Scientist: The target is a bacterial Phage-Barnase-EndoU-ColicinE5/D-RelE like nuclease 3 domain-containing protein: MAGYYDEILGIVEYPNHVIKGYEGALIALGKAEKERFIAVVYKEINGDDGFIITAYFTSKVKLEREVILWQRQE

The starting binder is a nanobody, numbered sequentially along the chain: QVQLVESGGGPVEAGGSLRLSCAASGRTGNIAGMAWFRQAPGKEREFLSVLGLITDLTSIADSVKGRFTMSRDPAKITVYLQMNGLKPEDTAVYYCAARNRLALFGASLESRYDDWGQGTQVTVSS

A model of the two together, with the target as the first chain:
Amino acid sequence: MAGYYDEILGIVEYPNHVIKGYEGALIALGKAEKERFIAVVYKEINGDDGFIITAYFTSKVKLEREVILWQRQE
Amino acid sequence: QVQLVESGGGPVEAGGSLRLSCAASGRTGNIAGMAWFRQAPGKEREFLSVLGLITDLTSIADSVKGRFTMSRDPAKITVYLQMNGLKPEDTAVYYCAARNRLALFGASLESRYDDWGQGTQVTVSS
């Protein structure tokens, strides 16, 4: 993941979608090439604090099958 | 593109309570969080509270913790600030602000907020 740190931070701040993850985690999705997402798994501590757990590329997200908690509107 | 309108301010005696409201309208679908700030005469604008709209988690500034509580209307983009035990030093213009970005840190920073209301005056008399 070297070289992706700034991109991961940018995705968590302004994702295309936020979907529900497991065990209270959230997944911020940033669009990538060829129908892939960069998925950033994170938790909120309060309205002012949180932390990133992990991030990865994925083509396996089907948005119609997810609980969408927030999404960017253009 | 988002309009924020505060209401509920006014004069109140020390020890009293007020409930401020902030209604958001326009293109509200991108709002990810909302906050309350205040500015007393001759002072810089002070962060009071934030509510994240994804999880409804809140944070409140130490200076008002135990007296002020932030909440939202679940049916619409409207947030509230319940202010109890008001003191003369709470006299200020109270502002509502909205952001369209998720923030893990820095919710107290004014620059994180894209839209601001015009403010509502709270005046606490002794």

Where do they meet?

Colleague: The nanobody's CDR1 lies by target W70 and the nearby tail. CDR2 spans the target's hydrophobic V18, L26 and L69 and the stretch from E44 to D48, while CDR3 reaches target V12 to P15, Y42 and the loop around D49. These structures and binding effects are all model predictions, so experiments might disagree.

Scientist: The first step is S59P/R99Y. Binder S59 in CDR2 rests against target D48, and R99 in CDR3 grazes target G47.

Colleague: That is a large predicted loss. No reliable pose emerges, so contacts cannot explain it. Proline might distort the backbone, or tyrosine might crowd the base of CDR3.

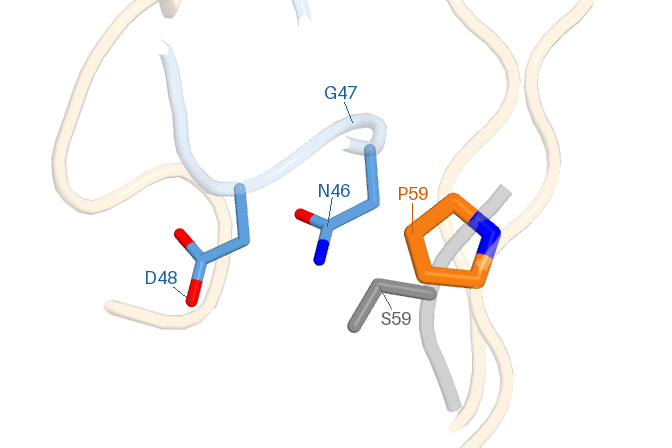
S59P near target N46, G47 and D48, with the old side chain gray, the new one orange and target residues blue. Dashes in these pictures mark polar contacts in a single prediction; the text goes by what most predictions agree on, which may be fewer bonds.

Scientist: Back on the starting design, what about I31M/A103F? I31 in CDR1 only brushes target W70, and A103 in CDR3 has no stable contact.

Colleague: It is predicted to bind more tightly and becomes the best design so far. M31 makes a backbone hydrogen bond to target W70, although binder A32 loses touch with that residue. F103 lies against target E13. The ring plausibly covers surface alanine cannot reach, but either change could be responsible.

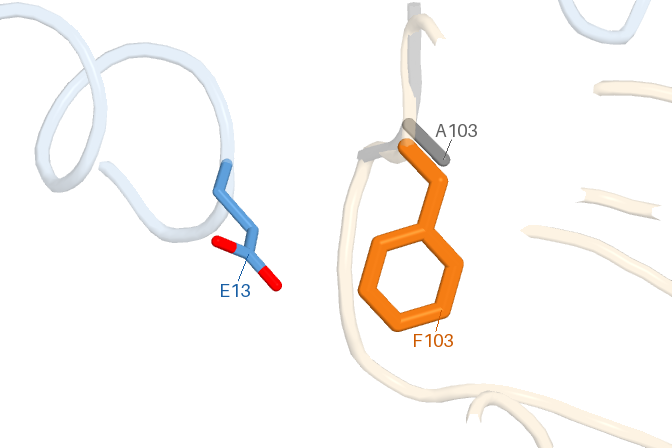
A103F beside target E13.

Scientist: From there, L102A/F103A. L102 touches target E13 and P15 and bonds to E13 backbone to backbone, while F103 also leans on E13.

Colleague: Predicted binding is much weaker. A102 still touches target E13 but loses the backbone bond and P15, and A103 holds nothing steadily. The M31 bond goes too. Trimming both side chains probably leaves CDR3 poorly seated.

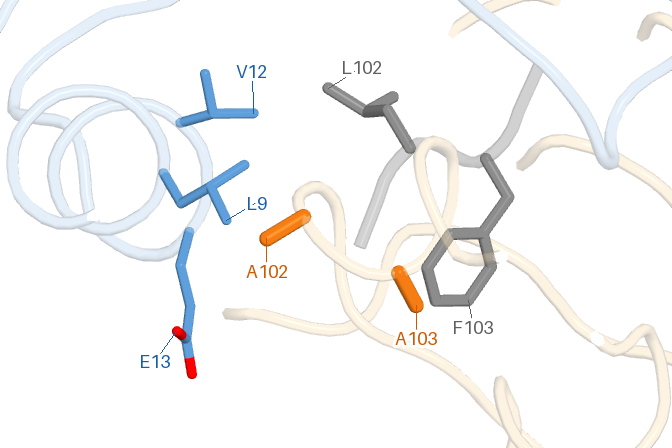
L102A/F103A near target L9, V12 and E13, with the old binder overlaid on the new pose.

Scientist: And L102R/R112K? That replaces the same leucine by target E13 and P15, plus an arginine with no steady contact in this design.

Colleague: A predicted loss. R102 keeps the backbone bond, adds hydrogen bonds to target V12 and Y42, and forms a salt bridge with E44, but leaves P15. K112 makes no lasting contact. Perhaps the new polar bonds cannot repay the cost of stripping water from a charge.

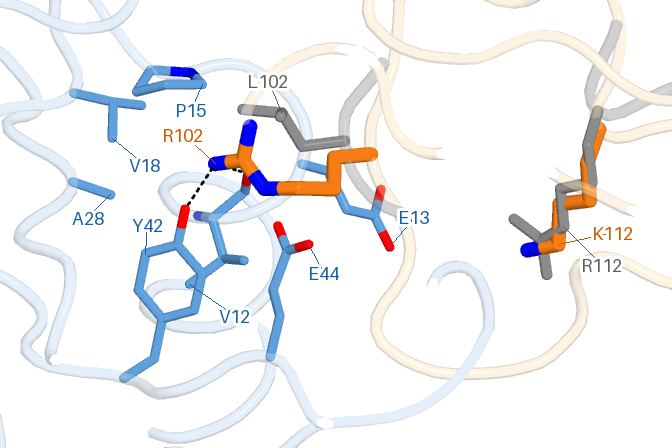
L102R/R112K with target V12, E13, P15, V18, A28, Y42 and E44.

Scientist: Next is R101P/L102F. R101 lies against target E13 and Y14, and L102 against E13 and P15.

Colleague: This one is predicted to bind more weakly. F102 extends to target V18 and W70, but P101 hardly reaches E13 and gives up Y14, and M31 loses its bond. Losing arginine's contacts may outweigh what the ring adds, or the ring may itself be too bulky.

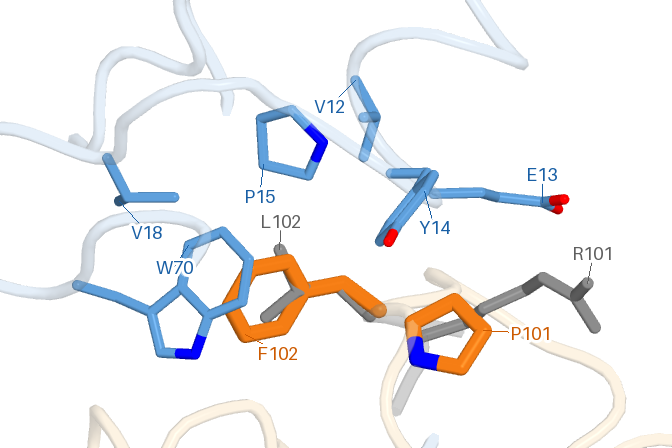
R101P/L102F among target V12, E13, Y14, P15, V18 and W70.

Scientist: What of R99S/L104T? Here R99 hydrogen-bonds to the backbone of target G47. L104 touches target V12, Y42 and G50 and shares a backbone bond with D49.

Colleague: The prediction is a loss. S99 has no stable contact, and T104 retains only target V12. Despite new polar bonds elsewhere, the likely cost is that nothing takes over the patch around Y42 and G50.

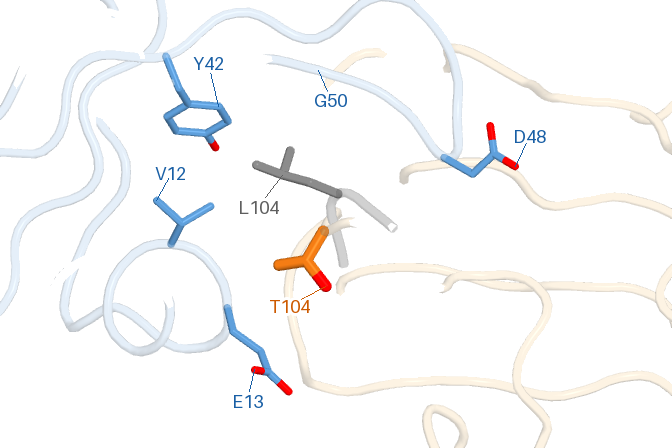
L104T near target V12, E13, Y42, D48 and G50.

Scientist: Then R101W/L102R, again replacing the arginine on target E13 and Y14 and the leucine on E13 and P15.

Colleague: It is predicted to bind far more weakly. W101 keeps target Y14 but not E13, while R102 again reaches Y42 and E44. The drop exceeds that of the earlier R102 design, which suggests tryptophan is a poor substitute for a positive residue beside this glutamate.

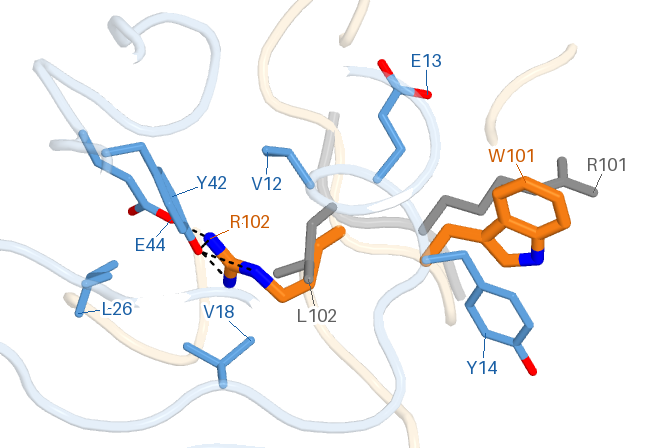
R101W/L102R with target V12, E13, Y14, V18, L26, Y42 and E44.

Scientist: How about T55R/G106S? T55 in CDR2 touches and hydrogen-bonds to target E44, and the backbone of G106 in CDR3 bonds to target D48.

Colleague: Predicted binding weakens. Rather than pairing with target E44, R55 bonds to the G24 backbone and rests on L26. S106 only skims D48. Arginine seems too long for threonine's job, and serine may disturb a turn that suits glycine.

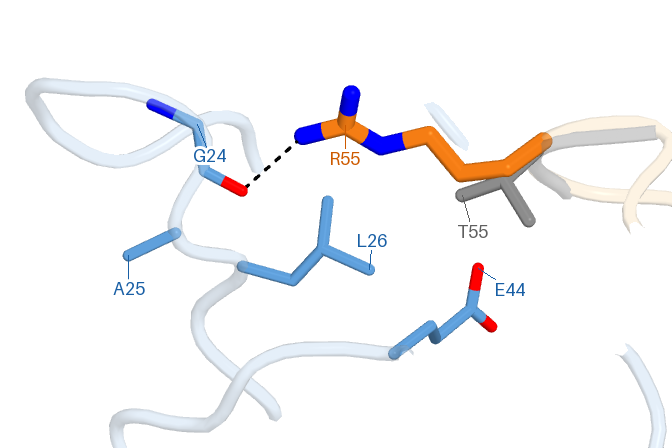
T55R near target G24, A25, L26 and E44.

Scientist: Now I54F/F103V. I54 in CDR2 nestles against target V18, L69 and W70, and F103 against target E13.

Colleague: A large predicted loss, with no trustworthy pose to inspect. A rigid ring may not fit isoleucine's hydrophobic niche, or valine may be too short at 103.

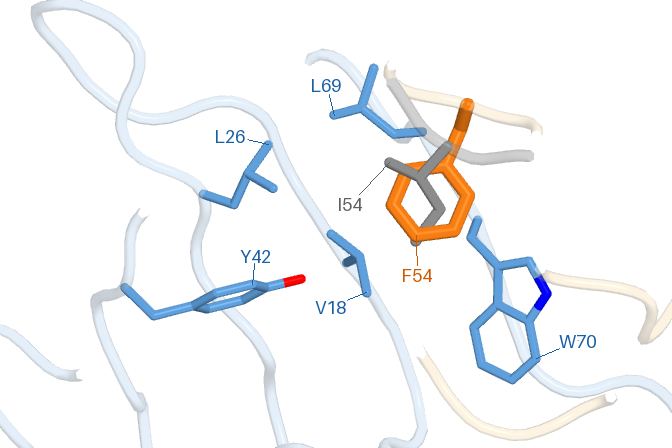
I54F among target V18, L26, Y42, L69 and W70.

Scientist: And G52T/T55R? Binder G52 just grazes target G47, and T55 has its hydrogen bond to target E44.

Colleague: Binding is predicted to be much weaker. T52 presses against target G47, and R55 again abandons E44 for G24 and L26. The larger drop than with T55R/G106S hints that position 52 has little room for a branched side chain.

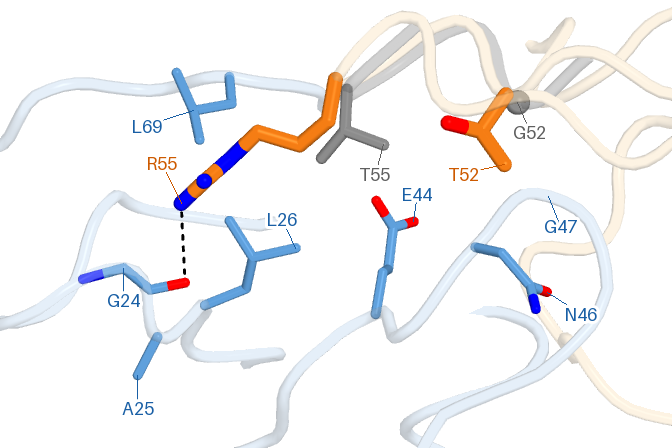
G52T/T55R with target G24, A25, L26, E44, N46, G47 and L69.

Scientist: What happens with L57A/G106L? L57 in CDR2 covers target E44 and N46, and G106 has its backbone bond to target D48.

Colleague: The predicted loss is large. A57 reaches only target N46, and L106, like serine before it, loses the D48 bond. Removing cover from one spot and crowding a turn at another could both contribute.

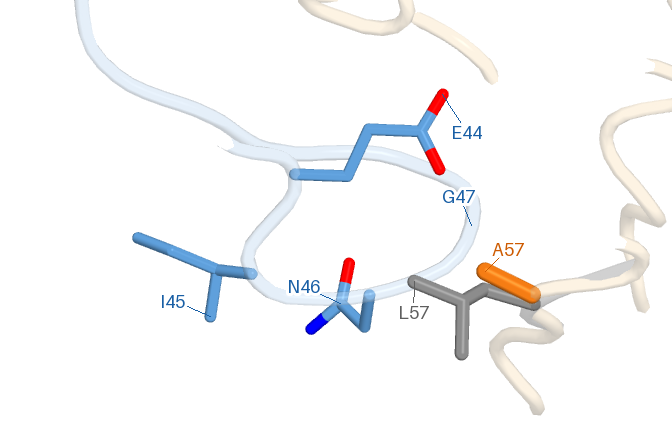
L57A beside target E44, I45, N46 and G47.

Scientist: Take L57D/R101Q, then. L57 lies over target E44 and N46, and R101 over E13 and Y14.

Colleague: That is also predicted to bind far more weakly. D57 puts a negative charge close to target E44, Q101 scarcely touches target E13, and F103 slips off E13. On such an acidic surface, adding an acid while removing a base is probably unfavorable.

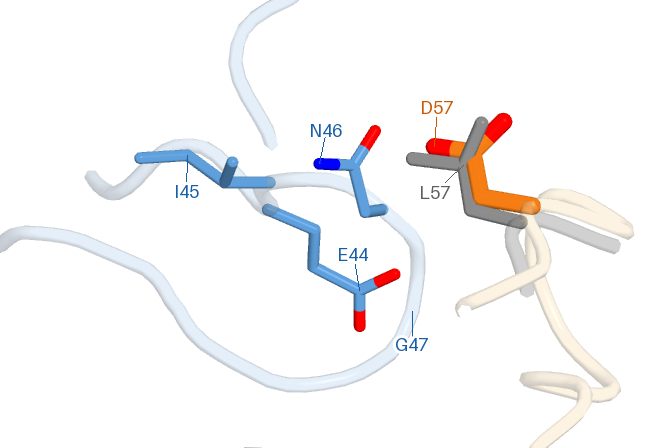
L57D beside target E44, I45, N46 and G47.

Scientist: Next, L102V/L104P. L102 holds target E13 and P15, while L104 touches V12, Y42 and G50 and bonds to the D49 backbone.

Colleague: A predicted gain, making this the best design so far. V102 keeps the backbone bond to target E13 and touches P15, V18 and W70. P104 has no steady contact, but binder F103 moves from target E13 onto Y42 and G50. The loop appears to rearrange so that the ring takes over leucine's patch, which did not happen with T104. Neither change can be credited alone.

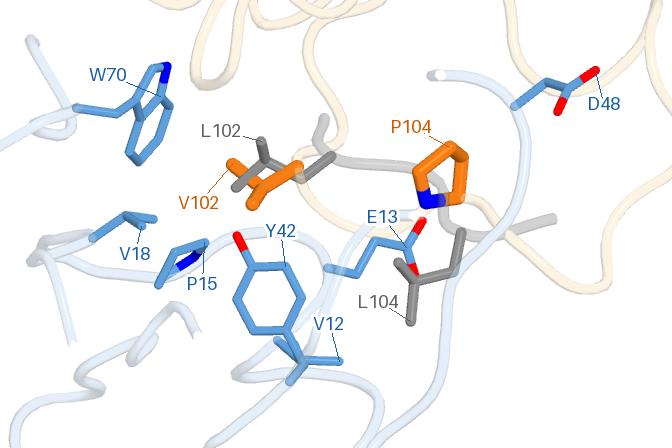
L102V/L104P among target V12, E13, P15, V18, Y42, D48 and W70.

Scientist: On that design, M31L/T58Y? M31 has its backbone bond to target W70, and T58 in CDR2 brushes target N46 and G47.

Colleague: It is predicted to bind more weakly. L31 loses the bond, and Y58 engages the target no more than threonine does. Unbranched methionine may let CDR1 settle closer to W70 than leucine or the original isoleucine.

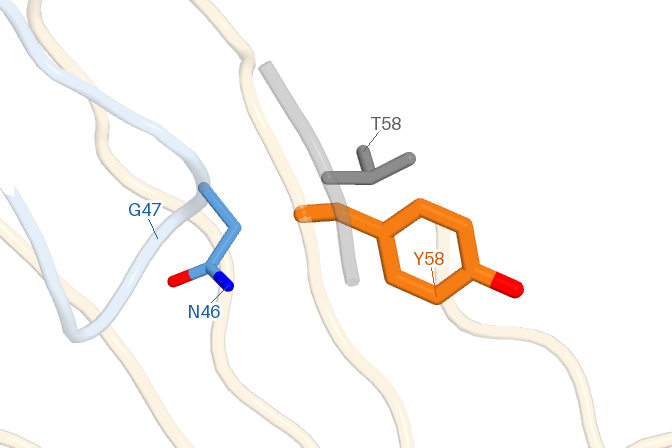
T58Y near target N46 and G47.

Scientist: And T55N/T58S? T55 bonds to target E44, and T58 has only that light contact with N46 and G47.

Colleague: Another predicted loss. N55 merely skims target L26 and E44, while S58 behaves much like threonine. New bonds to target D48 and E74 appear elsewhere, but as with arginine at 55, the missing E44 bond is a plausible cost.

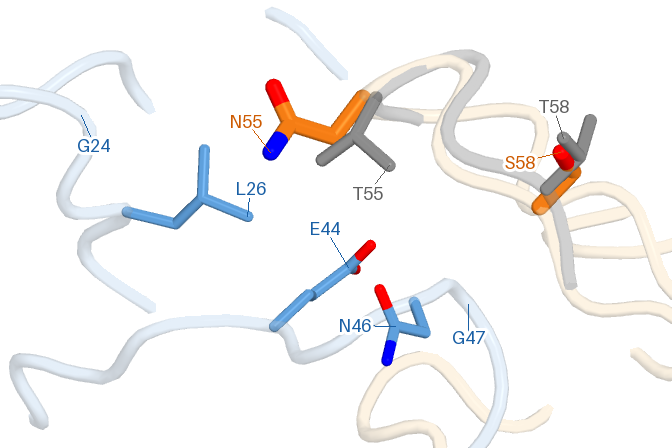
T55N/T58S with target G24, L26, E44, N46 and G47.

Scientist: What about R99G/V102F? R99 now only grazes target G47. V102 bonds to the E13 backbone and touches P15, V18 and W70.

Colleague: Predicted binding falls sharply. G99 has no stable contact, and F102 keeps the backbone bond but loses target V18. Binder P104 gains backbone contacts, yet F103 leaves target Y42 and N30 loses a bond to W70. The bulkier ring may displace its neighbor, and glycine may loosen the loop's base.

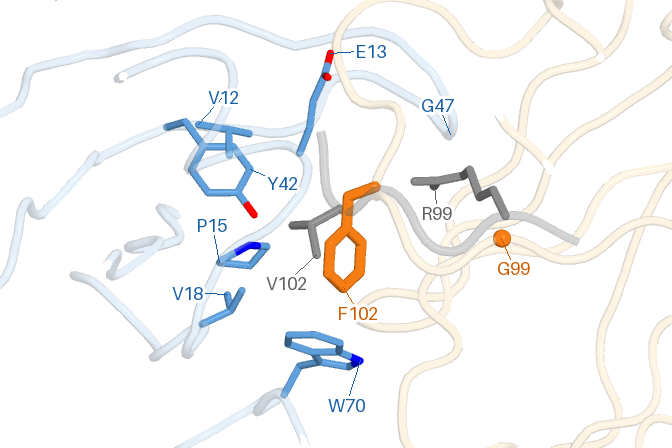
R99G/V102F with target V12, E13, P15, V18, Y42, G47 and W70.

Scientist: Then R99K/N100R. R99 grazes target G47, and N100 lightly touches target E13, Y14 and W70.

Colleague: This is predicted to bind more tightly and is carried forward. K99 has no steady contact, but R100 and R101 both settle against target Y14, although V102 leaves V18 and N30 loses its W70 bond. Arginine suits an aromatic ring next to an acid, so R100 is a plausible contributor, though it is not isolated.

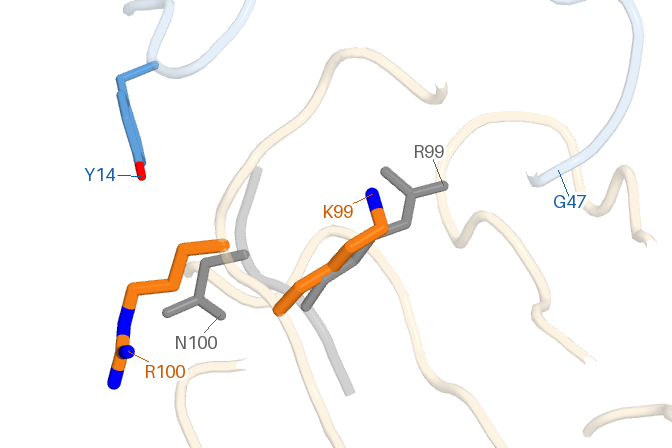
R99K/N100R near target Y14 and G47.

Scientist: Which design is best overall?

Colleague: That last one, carrying I31M/R99K/N100R/L102V/A103F/L104P, is predicted to bind far more tightly than the start: QVQLVESGGGPVEAGGSLRLSCAASGRTGNMAGMAWFRQAPGKEREFLSVLGLITDLTSIADSVKGRFTMSRDPAKITVYLQMNGLKPEDTAVYYCAAKRRVFPFGASLESRYDDWGQGTQVTVSS

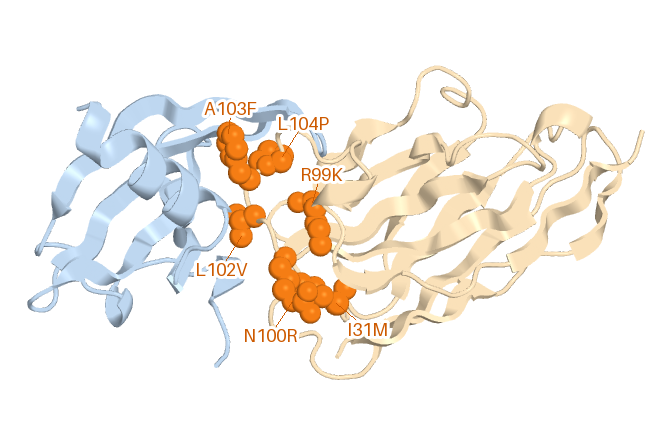
The whole final complex, with the target pale blue, the binder pale orange and side chains that differ from the start as orange spheres.

Scientist: So what does this target want from a binder?

Colleague: In CDR3, the predictions favor arginines at 100 and 101 against target Y14, with R101 and R112 forming salt bridges to E13. They favor a compact hydrophobic residue at 102, its backbone bonded to target E13, then phenylalanine and proline. In the final model F103 covers target V12, Y42, G50, F51 and I52, P104 rests by E44, D48 and D49, and the binder backbone from G106 to S108 grips D48.

Elsewhere they favor binder M31 by target W70, I54 against V18, L69 and W70, T55 bonded to E44, and L57 over E44 and N46.

Changes come in pairs, so individual blame is uncertain. Still, the predictions argue against an acid near target E44, added bulk at binder 52, 54 or 106, arginine or a ring at 102, and giving up the positive charge at 99 or 101. Even on this acidic target, added positive charge seems useful only where the side chain fits.